# Nanobody design against a Paramecium phospholipase/carboxylesterase/thioesterase domain-containing protein

Target sequence: MPFKFHKLKQFFMSAKPQNLDDGSLILNPKAAHKYSLIWMHGLGDTAYGFLDVFQQMPVVKAETKVLLLQAPQRAVTINMGMKFSSWFDIKVLKADANIDQFVQDFQKTVSMEEIEDSKKIITNYLDQEVKLVSAKNVFIGGFSQGCCMALETAFSYPQQLGGIVGLSGYLFPTTQINEFQKETPILLVHGEKDQMIPCNLSKISYQRLDNSKRQMFNLHVIPRMGHEVPMPVIKAMMDFFQNAQK

Starting nanobody, numbered sequentially rather than by an antibody scheme: QVQLVESGGGSVQAGGSLRLSCAASGRTSLIFVNAWFRQAPGKERENVAVINLLLRKTYYAESVKGRFTISRDNAKNTVYLQMNSLKPEDTAVYYCAAKELPSADEDSDENKLYWGQGTQVTVSS

In silico complex, binder last:
Amino acid sequence: MPFKFHKLKQFFMSAKPQNLDDGSLILNPKAAHKYSLIWMHGLGDTAYGFLDVFQQMPVVKAETKVLLLQAPQRAVTINMGMKFSSWFDIKVLKADANIDQFVQDFQKTVSMEEIEDSKKIITNYLDQEVKLVSAKNVFIGGFSQGCCMALETAFSYPQQLGGIVGLSGYLFPTTQINEFQKETPILLVHGEKDQMIPCNLSKISYQRLDNSKRQMFNLHVIPRMGHEVPMPVIKAMMDFFQNAQK
Amino acid sequence: QVQLVESGGGSVQAGGSLRLSCAASGRTSLIFVNAWFRQAPGKERENVAVINLLLRKTYYAESVKGRFTISRDNAKNTVYLQMNSLKPEDTAVYYCAAKELPSADEDSDENKLYWGQGTQVTVSS
């Protein structure tokens, strides 16, 4: 009497995310665990915000464990102190800004302490996945605030990662770019019409990456796109992971 | 340069509904966040609901989730608070608030914050 227990387990495991105590979600790989992706959502979203993208679209290979991290609840100054999920406080939001003033004033416009606290949280997740699949098979990415945190964390990490994906964010003026990610593939995408994070500010922030000796750096500016993740962005991610997860 | 005027307050029995309005006038094109706050007697002012126009998202205090809804009519420059299933503990003066982006001509390190004068909501048991 053959019982096909393995097929039943495989089916149920691929359909459900695992909930962690901090509200983060794990999508288990659909095949043997070879890669990990750590993903950070944007301001006021949750770990669930990108669940459908990674669950329903073939963005990453089947061997990839996806960790959708949950930002802590914080009072957010630009939203008049309302508490909701945020990687760091945003104290001031400026229109299409003078870049020199942005760099000069940056540390007054956000909470540097909360950036460091969130980097510690994300680094702990990176360390655990690196133990399981090695650093060159660990990917990090995010949207908006999550993009900023992905870049901040990746460039402080003392091992070469498999790749970095940043959507609709920027590189902090204070980020100290280490040399471990010199050959790490990087995908950056931004909307031309983004009113939350001006495209020109984002592009200028990335110049420190463009002026380094990087081998695999891609910046996509999408015409008429706002602060959003439409299908062309998902397509760009699919193409990126197809190349980076070979 | 922005003036905010609340209306729609009043008295209602527990379980009832009210809809507050906040009409904005003046230079409104730079407003990126609207909110409702409330202050009950002897208590500090608390944030009730926020609508962020750039993120296109709404947020609520735990005490009002599922009962209150913030919305905006962009053509009328008016923000609403629909309050359903009202409880006596919702009794307060309700204030609308707005924040604006600095204009390109302003050398400012802050988002200007504007307040209405408030409207009384009283919920009797």

Nothing here is measured: all structures and binding effects are computed predictions.

## Round 1: Lys57Arg/Lys99Leu/Glu106Asp

Predicted consequence of Lys57Arg/Lys99Leu/Glu106Asp: weakened binding. In CDR2, Arg57 gains a hydrogen bond to the backbone of target Gly44. In CDR3, Leu99 lies against target Ile78 and Met80 but gives up the lysine's hydrogen bond to the target Thr77 backbone, a possible cost. Binder position 106 has no stable contact either way. The starting design remains the parent sequence.

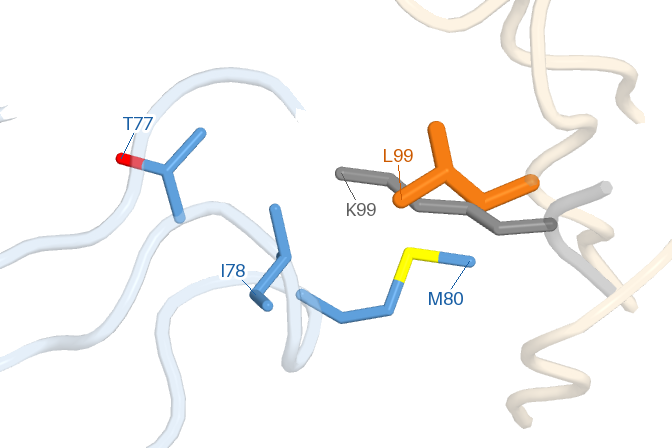
Lys99Leu beside target Thr77, Ile78 and Met80, with the old side chain gray, the new one orange and target residues blue. These views use one predicted model apiece and draw its polar contacts as dashes; the description keeps to bonds found in a majority of the models.

## Round 2: Asn111Val

The Asn111Val substitution sharply reduces predicted affinity. Asn111, in CDR3, rests against target Val92 and Leu93 and hydrogen-bonds to the Leu93 backbone. The variant cannot be placed reliably on the target, suggesting that this site needs the polar amide despite its hydrophobic neighbors.

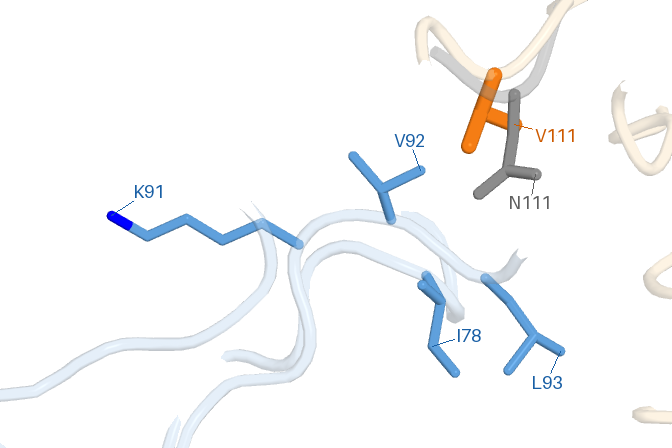
Asn111Val overlaid on the parent pose, near target Val92 and Leu93.

## Round 3: Val33Ser/Asn52His

Under Val33Ser/Asn52His, modelled affinity moves steeply downward. Val33 in CDR1 touches target Met80, and Asn52 in CDR2 hydrogen-bonds to target Asn79. Serine offers less nonpolar surface and histidine alters the bonding geometry, so either could be responsible. No dependable complex emerges.

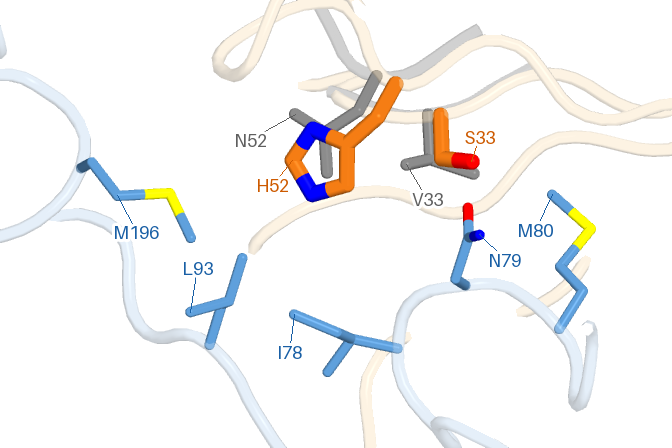
Val33Ser and Asn52His near target Asn79 and Met80.

## Round 4: Phe32Leu/Pro102Leu

The Phe32Leu/Pro102Leu variant is expected to bind far less tightly than the parent sequence. The CDR1 ring of Phe32 lies against target Ile78 and Leu93, while Pro102 in CDR3 meets target Lys94. The variant's binding mode is uncertain, and this round alone cannot separate the changes.

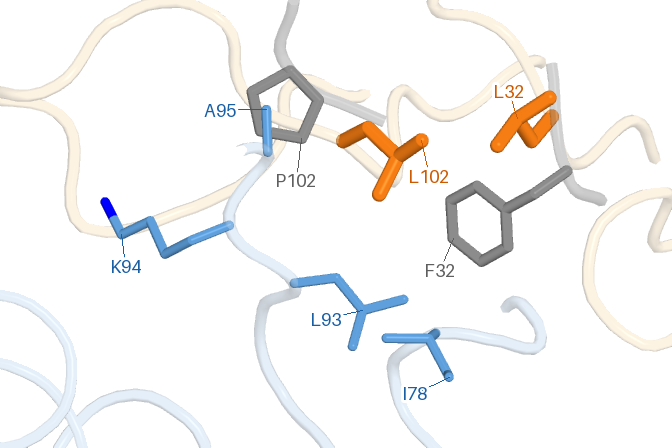
Phe32Leu and Pro102Leu near target Ile78, Leu93 and Lys94.

## Round 5: Pro102Leu

Predicted consequence of Pro102Leu alone: strengthened binding. Leu102 keeps the contact with target Lys94, reaches Val92, and forms backbone-to-backbone hydrogen bonds with target Leu93 and Ala95. Binder Glu106 also gains a backbone hydrogen bond to target Lys94. Proline lacks a backbone NH and restricts the chain, so replacing it probably lets CDR3 pair with this target loop. The result also points to Phe32Leu as the damaging change in round 4. This variant becomes the parent sequence.

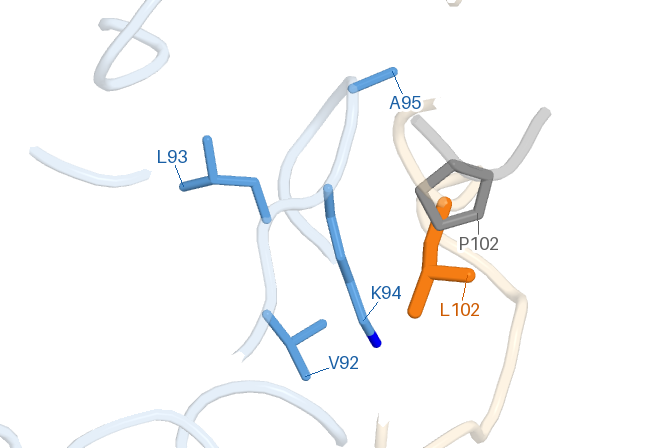
Pro102Leu beside target Val92, Leu93, Lys94 and Ala95.

## Round 6: Lys57Arg/Lys99Leu/Glu106Asp

On the Leu102 background, the Lys57Arg/Lys99Leu/Glu106Asp substitutions are roughly neutral for predicted affinity. Arg57 again bonds to the target Gly44 backbone and now adds a salt bridge to target Asp45. That may offset Leu99, which touches target Ile78 but loses the lysine's contacts with Thr77 and Met80. Asp106 retains the backbone bond to target Lys94. The changes are not kept.

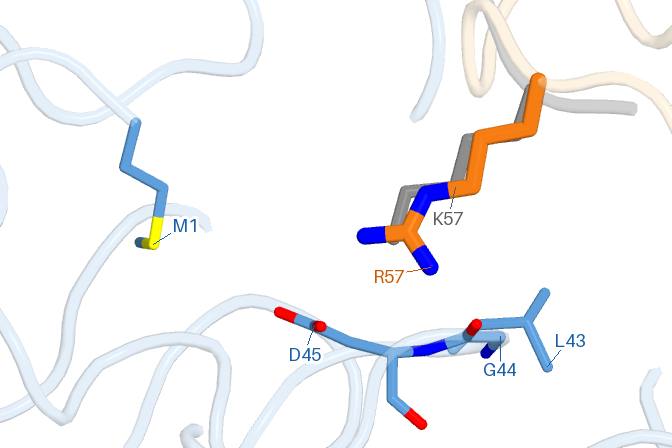
Lys57Arg beside target Leu43, Gly44 and Asp45.

## Round 7: Ala97Tyr

Under Ala97Tyr, computed affinity falls a long way. Both side chains at this CDR3 position touch target Met80, but with tyrosine, binder Ala35 and Lys99 lose that methionine and framework Asn47 loses its hydrogen bond to the Met80 backbone. Binder Val33 and Val50 pick up contact instead. The large ring probably crowds the pocket and changes how Met80 sits.

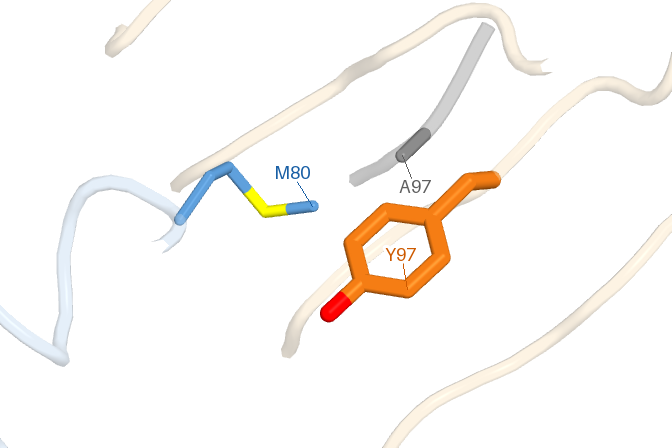
Ala97Tyr beside target Met80.

## Round 8: Leu54Asp/Leu102Ile/Ala104Tyr

The Leu54Asp/Leu102Ile/Ala104Tyr variant should, by prediction, bind less tightly than the parent sequence. In CDR2, Asp54 loses target Gln195 and puts a charge against nonpolar Met196. Ile102 preserves the leucine's contacts. Tyr104 extends from target Asp96 to Lys94, Asn98 and Gln101, but binder Glu106 loses its backbone bond to Lys94. The added surface does not appear to repay these costs.

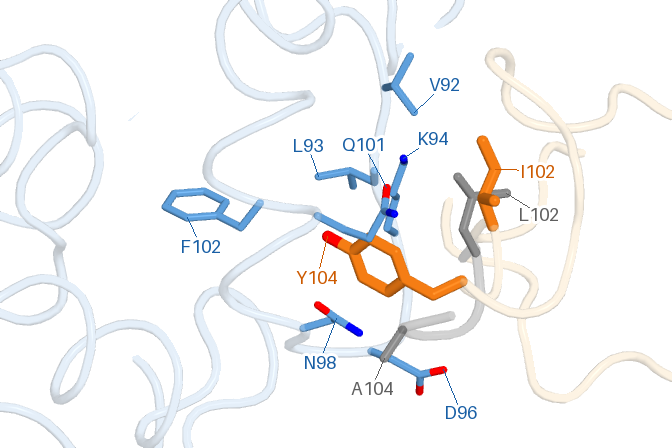
Leu102Ile and Ala104Tyr near target Val92, Lys94, Asp96, Asn98 and Gln101.

## Round 9: Leu55Tyr/Ala98Ile/Leu101Trp

Predicted consequence of Leu55Tyr/Ala98Ile/Leu101Trp: greatly weakened binding. In the parent sequence, CDR2 Leu55 meets target Leu43 and Met196, while in CDR3 Ala98 grazes target Met80 and Leu101 lies along target Leu93, Lys94 and Ala95. Every replacement is larger, so crowding is plausible, though there is no trustworthy complex to check.

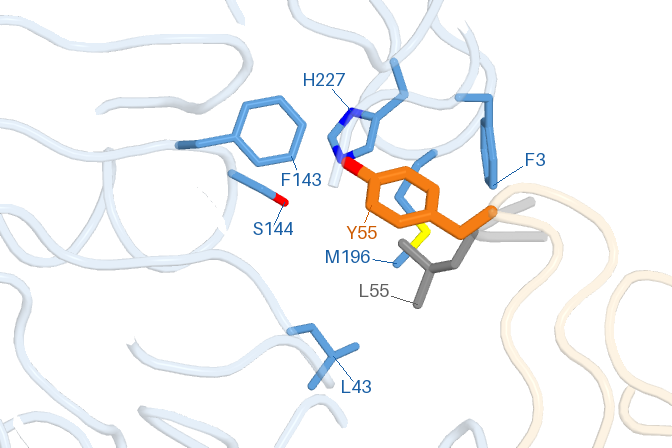
Leu55Tyr overlaid on the parent pose, near target Leu43 and Met196.

## Round 10: Leu101Lys/Leu102Phe/Leu113Phe

The Leu101Lys/Leu102Phe/Leu113Phe substitutions severely reduce modelled affinity. These CDR3 leucines cover the target's Val92–Ala95 stretch and, through Leu113, its Met80. Lysine brings a positive charge near target Lys94, and the phenylalanines need more room. With the binder's placement unresolved, no single cause stands out.

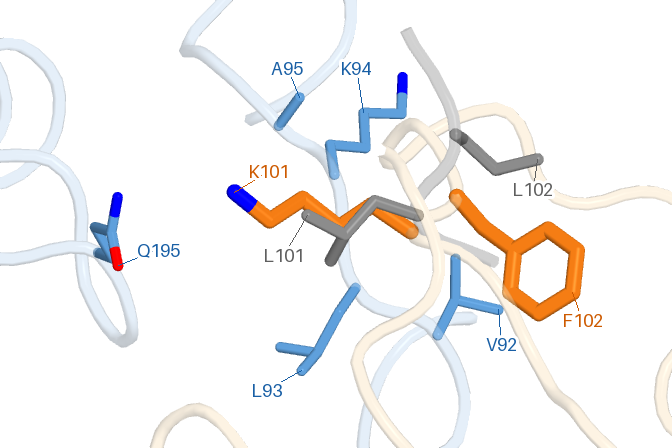
Leu101Lys and Leu102Phe overlaid on the parent pose, near target Val92, Leu93, Lys94 and Ala95.

## Round 11: Asp105Leu/Asp107Pro

Under Asp105Leu/Asp107Pro, predicted affinity moves upward. In CDR3, Leu105 settles against target Asn98, which the aspartate only brushed. Pro107 makes little contact but removes a negative charge close to the target's own Asp105. Binder Ser108 now hydrogen-bonds to target Lys94 and Asp105. Less repulsion and a better-seated loop may both contribute. The pair is carried forward.

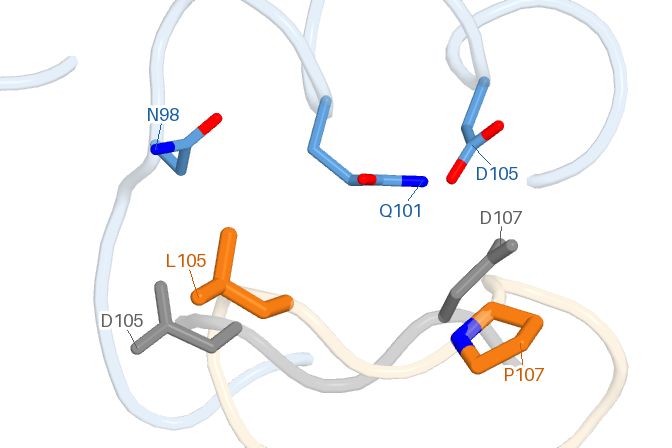
The binder's Asp105Leu and Asp107Pro near target Asn98, Gln101 and Asp105.

## Round 12: Leu101Ile/Ser103Ile/Asp109Glu

The Leu101Ile/Ser103Ile/Asp109Glu variant is expected to bind much less tightly than the parent sequence. Binder Leu101 lines target Leu93–Ala95, Ser103 skims target Lys94, and Asp109 forms a salt bridge with target Lys108. Isoleucines branch close to the backbone and might distort CDR3, while glutamate shifts the charge outward. The prediction yields no reliable arrangement to test either idea.

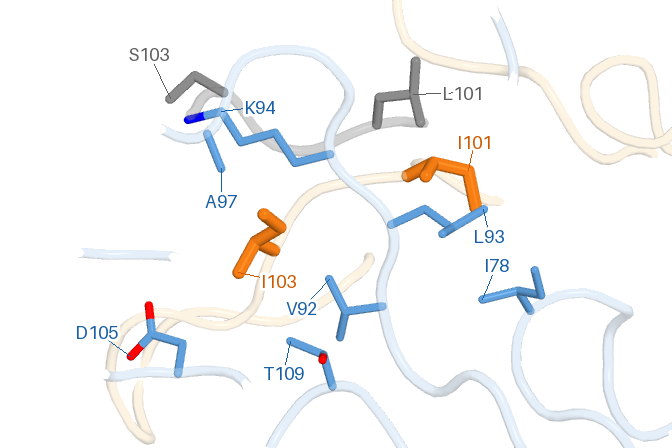
Leu101Ile and Ser103Ile near target Val92, Leu93 and Lys94.

## Round 13: Leu54Pro

Predicted consequence of Leu54Pro: preserved binding. Proline keeps the leucine's contact with target Met196 and also touches Gln195. A compact nonpolar residue seems sufficient at this CDR2 position, but brings no clear gain, so Leu54 stays.

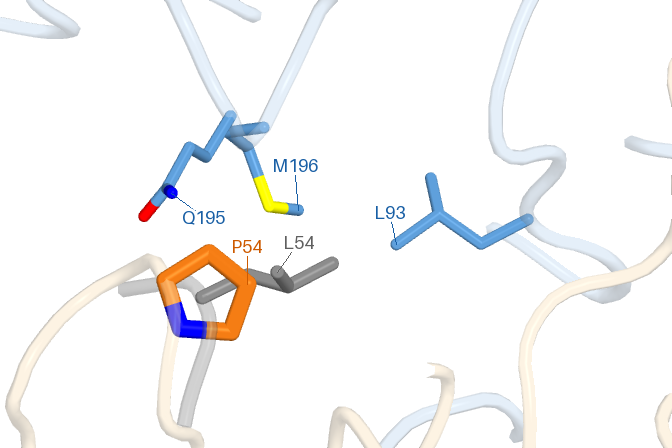
Leu54Pro beside target Gln195 and Met196.

## Round 14: Ser108Ala

The Ser108Ala substitution is essentially neutral for computed affinity. Alanine still rests against target Asp105 but loses the serine's hydrogen bonds to target Lys94 and Asp105. Those bonds apparently add little, perhaps because water can replace them. The parent sequence is unchanged.

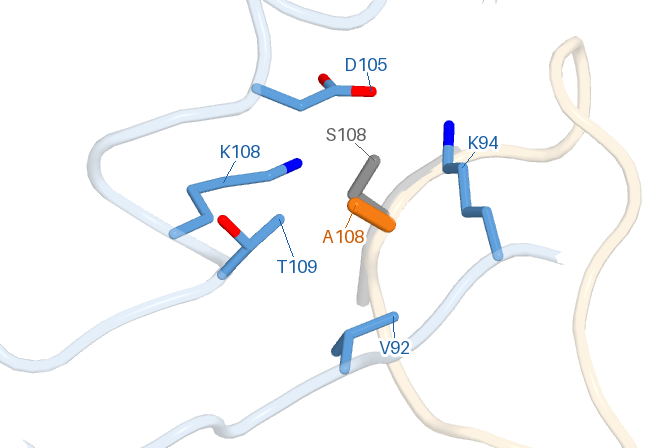
Ser108Ala near target Lys94 and Asp105.

## Round 15: Phe32Val/Tyr59Arg

Under Phe32Val/Tyr59Arg, modelled affinity drops steeply. Valine removes the ring that spans target Ile78 and Leu93, and arginine puts a charge where CDR2 Tyr59 meets target Phe84. No credible binding geometry is found. This fits the earlier sensitivity of Phe32, although Arg59 may contribute.

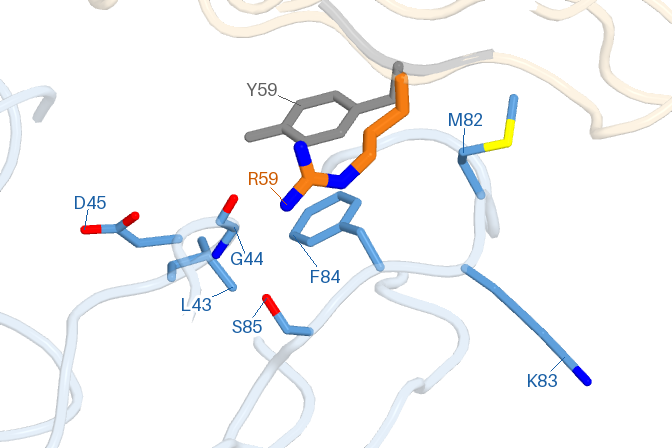
Tyr59Arg overlaid on the parent pose, near target Met82 and Phe84.

## Round 16: Arg56Lys/Tyr59Ile/Ser108Pro

The Arg56Lys/Tyr59Ile/Ser108Pro variant is predicted to bind more tightly than the parent sequence. Ile59 keeps target Phe84 and adds Asn79 and Met82, while binder Lys57 gains contact with target Phe84 and Val50 with target Met80. Pro108 trades the serine's hydrogen bonds for contact with target Asp105 and Lys108, and binder Asp109 loses its salt bridge. Position 56 has no stable contact before or after. Closer nonpolar fit is a likely explanation, though no change is isolated. All three are carried forward.

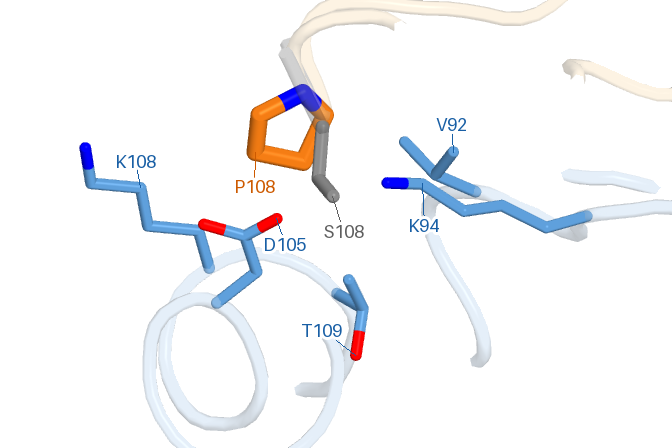
Ser108Pro beside target Asp105 and Lys108.

## Round 17: Lys57Gly/Asn111Asp

Predicted consequence of Lys57Gly/Asn111Asp: much weaker binding. Gly57 loses the lysine's contacts with target Gly44 and Phe84, and Asp111 loses target Val92 and the hydrogen bond to the Leu93 backbone. The binder shifts on the target. A carboxylate cannot donate a hydrogen bond as an amide can, which may matter here, but the glycine could share the blame.

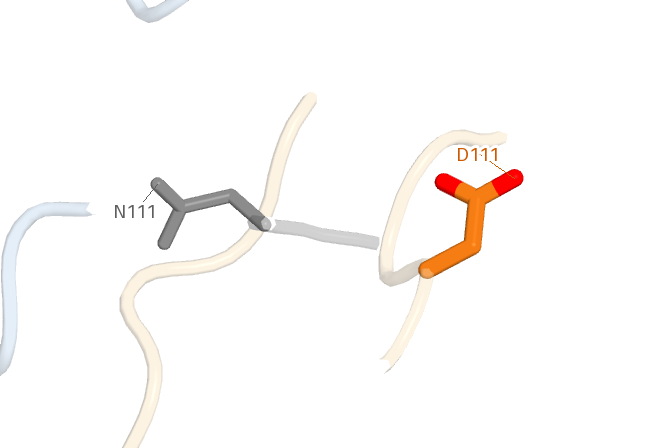
Asn111Asp, with the parent binder overlaid on the variant's pose.

## What this target wants from a binder

The best design is the round 16 variant, carrying Arg56Lys/Tyr59Ile/Pro102Leu/Asp105Leu/Asp107Pro/Ser108Pro. It has a confidently modelled interface and far stronger predicted binding than the start.

Final sequence: QVQLVESGGGSVQAGGSLRLSCAASGRTSLIFVNAWFRQAPGKERENVAVINLLLKKTIYAESVKGRFTISRDNAKNTVYLQMNSLKPEDTAVYYCAAKELLSALEPPDENKLYWGQGTQVTVSS

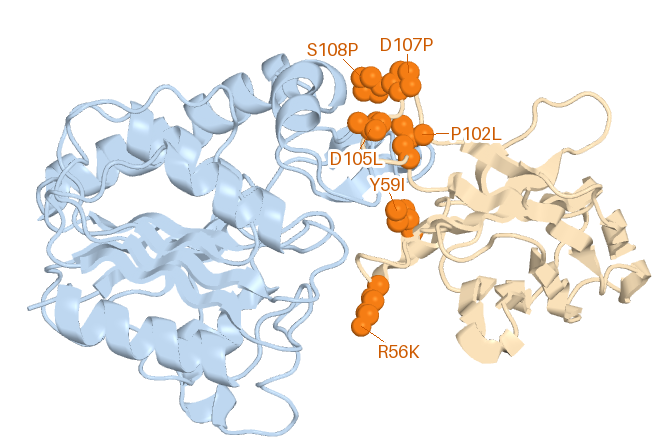
The final complex, with the target pale blue, the binder pale orange and side chains that differ from the start as orange spheres.

The predictions favor a snug, largely nonpolar pocket for target Met80, lined by binder Val33, Ala35, Phe37, Val50, Lys99 and Leu113, with position 97 kept small. They favor an aromatic Phe32 across target Ile78 and Leu93. Along target Val92–Ala95, they favor Leu101, an aliphatic residue at 102 whose backbone can pair with the target, and a neutral amide at 111. Leu101 is only ever replaced alongside other residues, so its case is less certain.

In CDR2, the preferred design keeps Asn52 bonded to target Asn79, leucine or proline at 54 and Leu55 against target Met196, and Ile59 against target Met82 and Phe84. Near the target helix bearing Asp105, the predictions favor uncharged binder residues at 105, 107 and 108.

They disfavor shrinking Phe32, replacing Asn111, and putting a bulky ring at 97. Additional contacts or a new salt bridge do not by themselves raise predicted affinity, particularly when a hydrogen bond to the target's backbone is lost at the same time.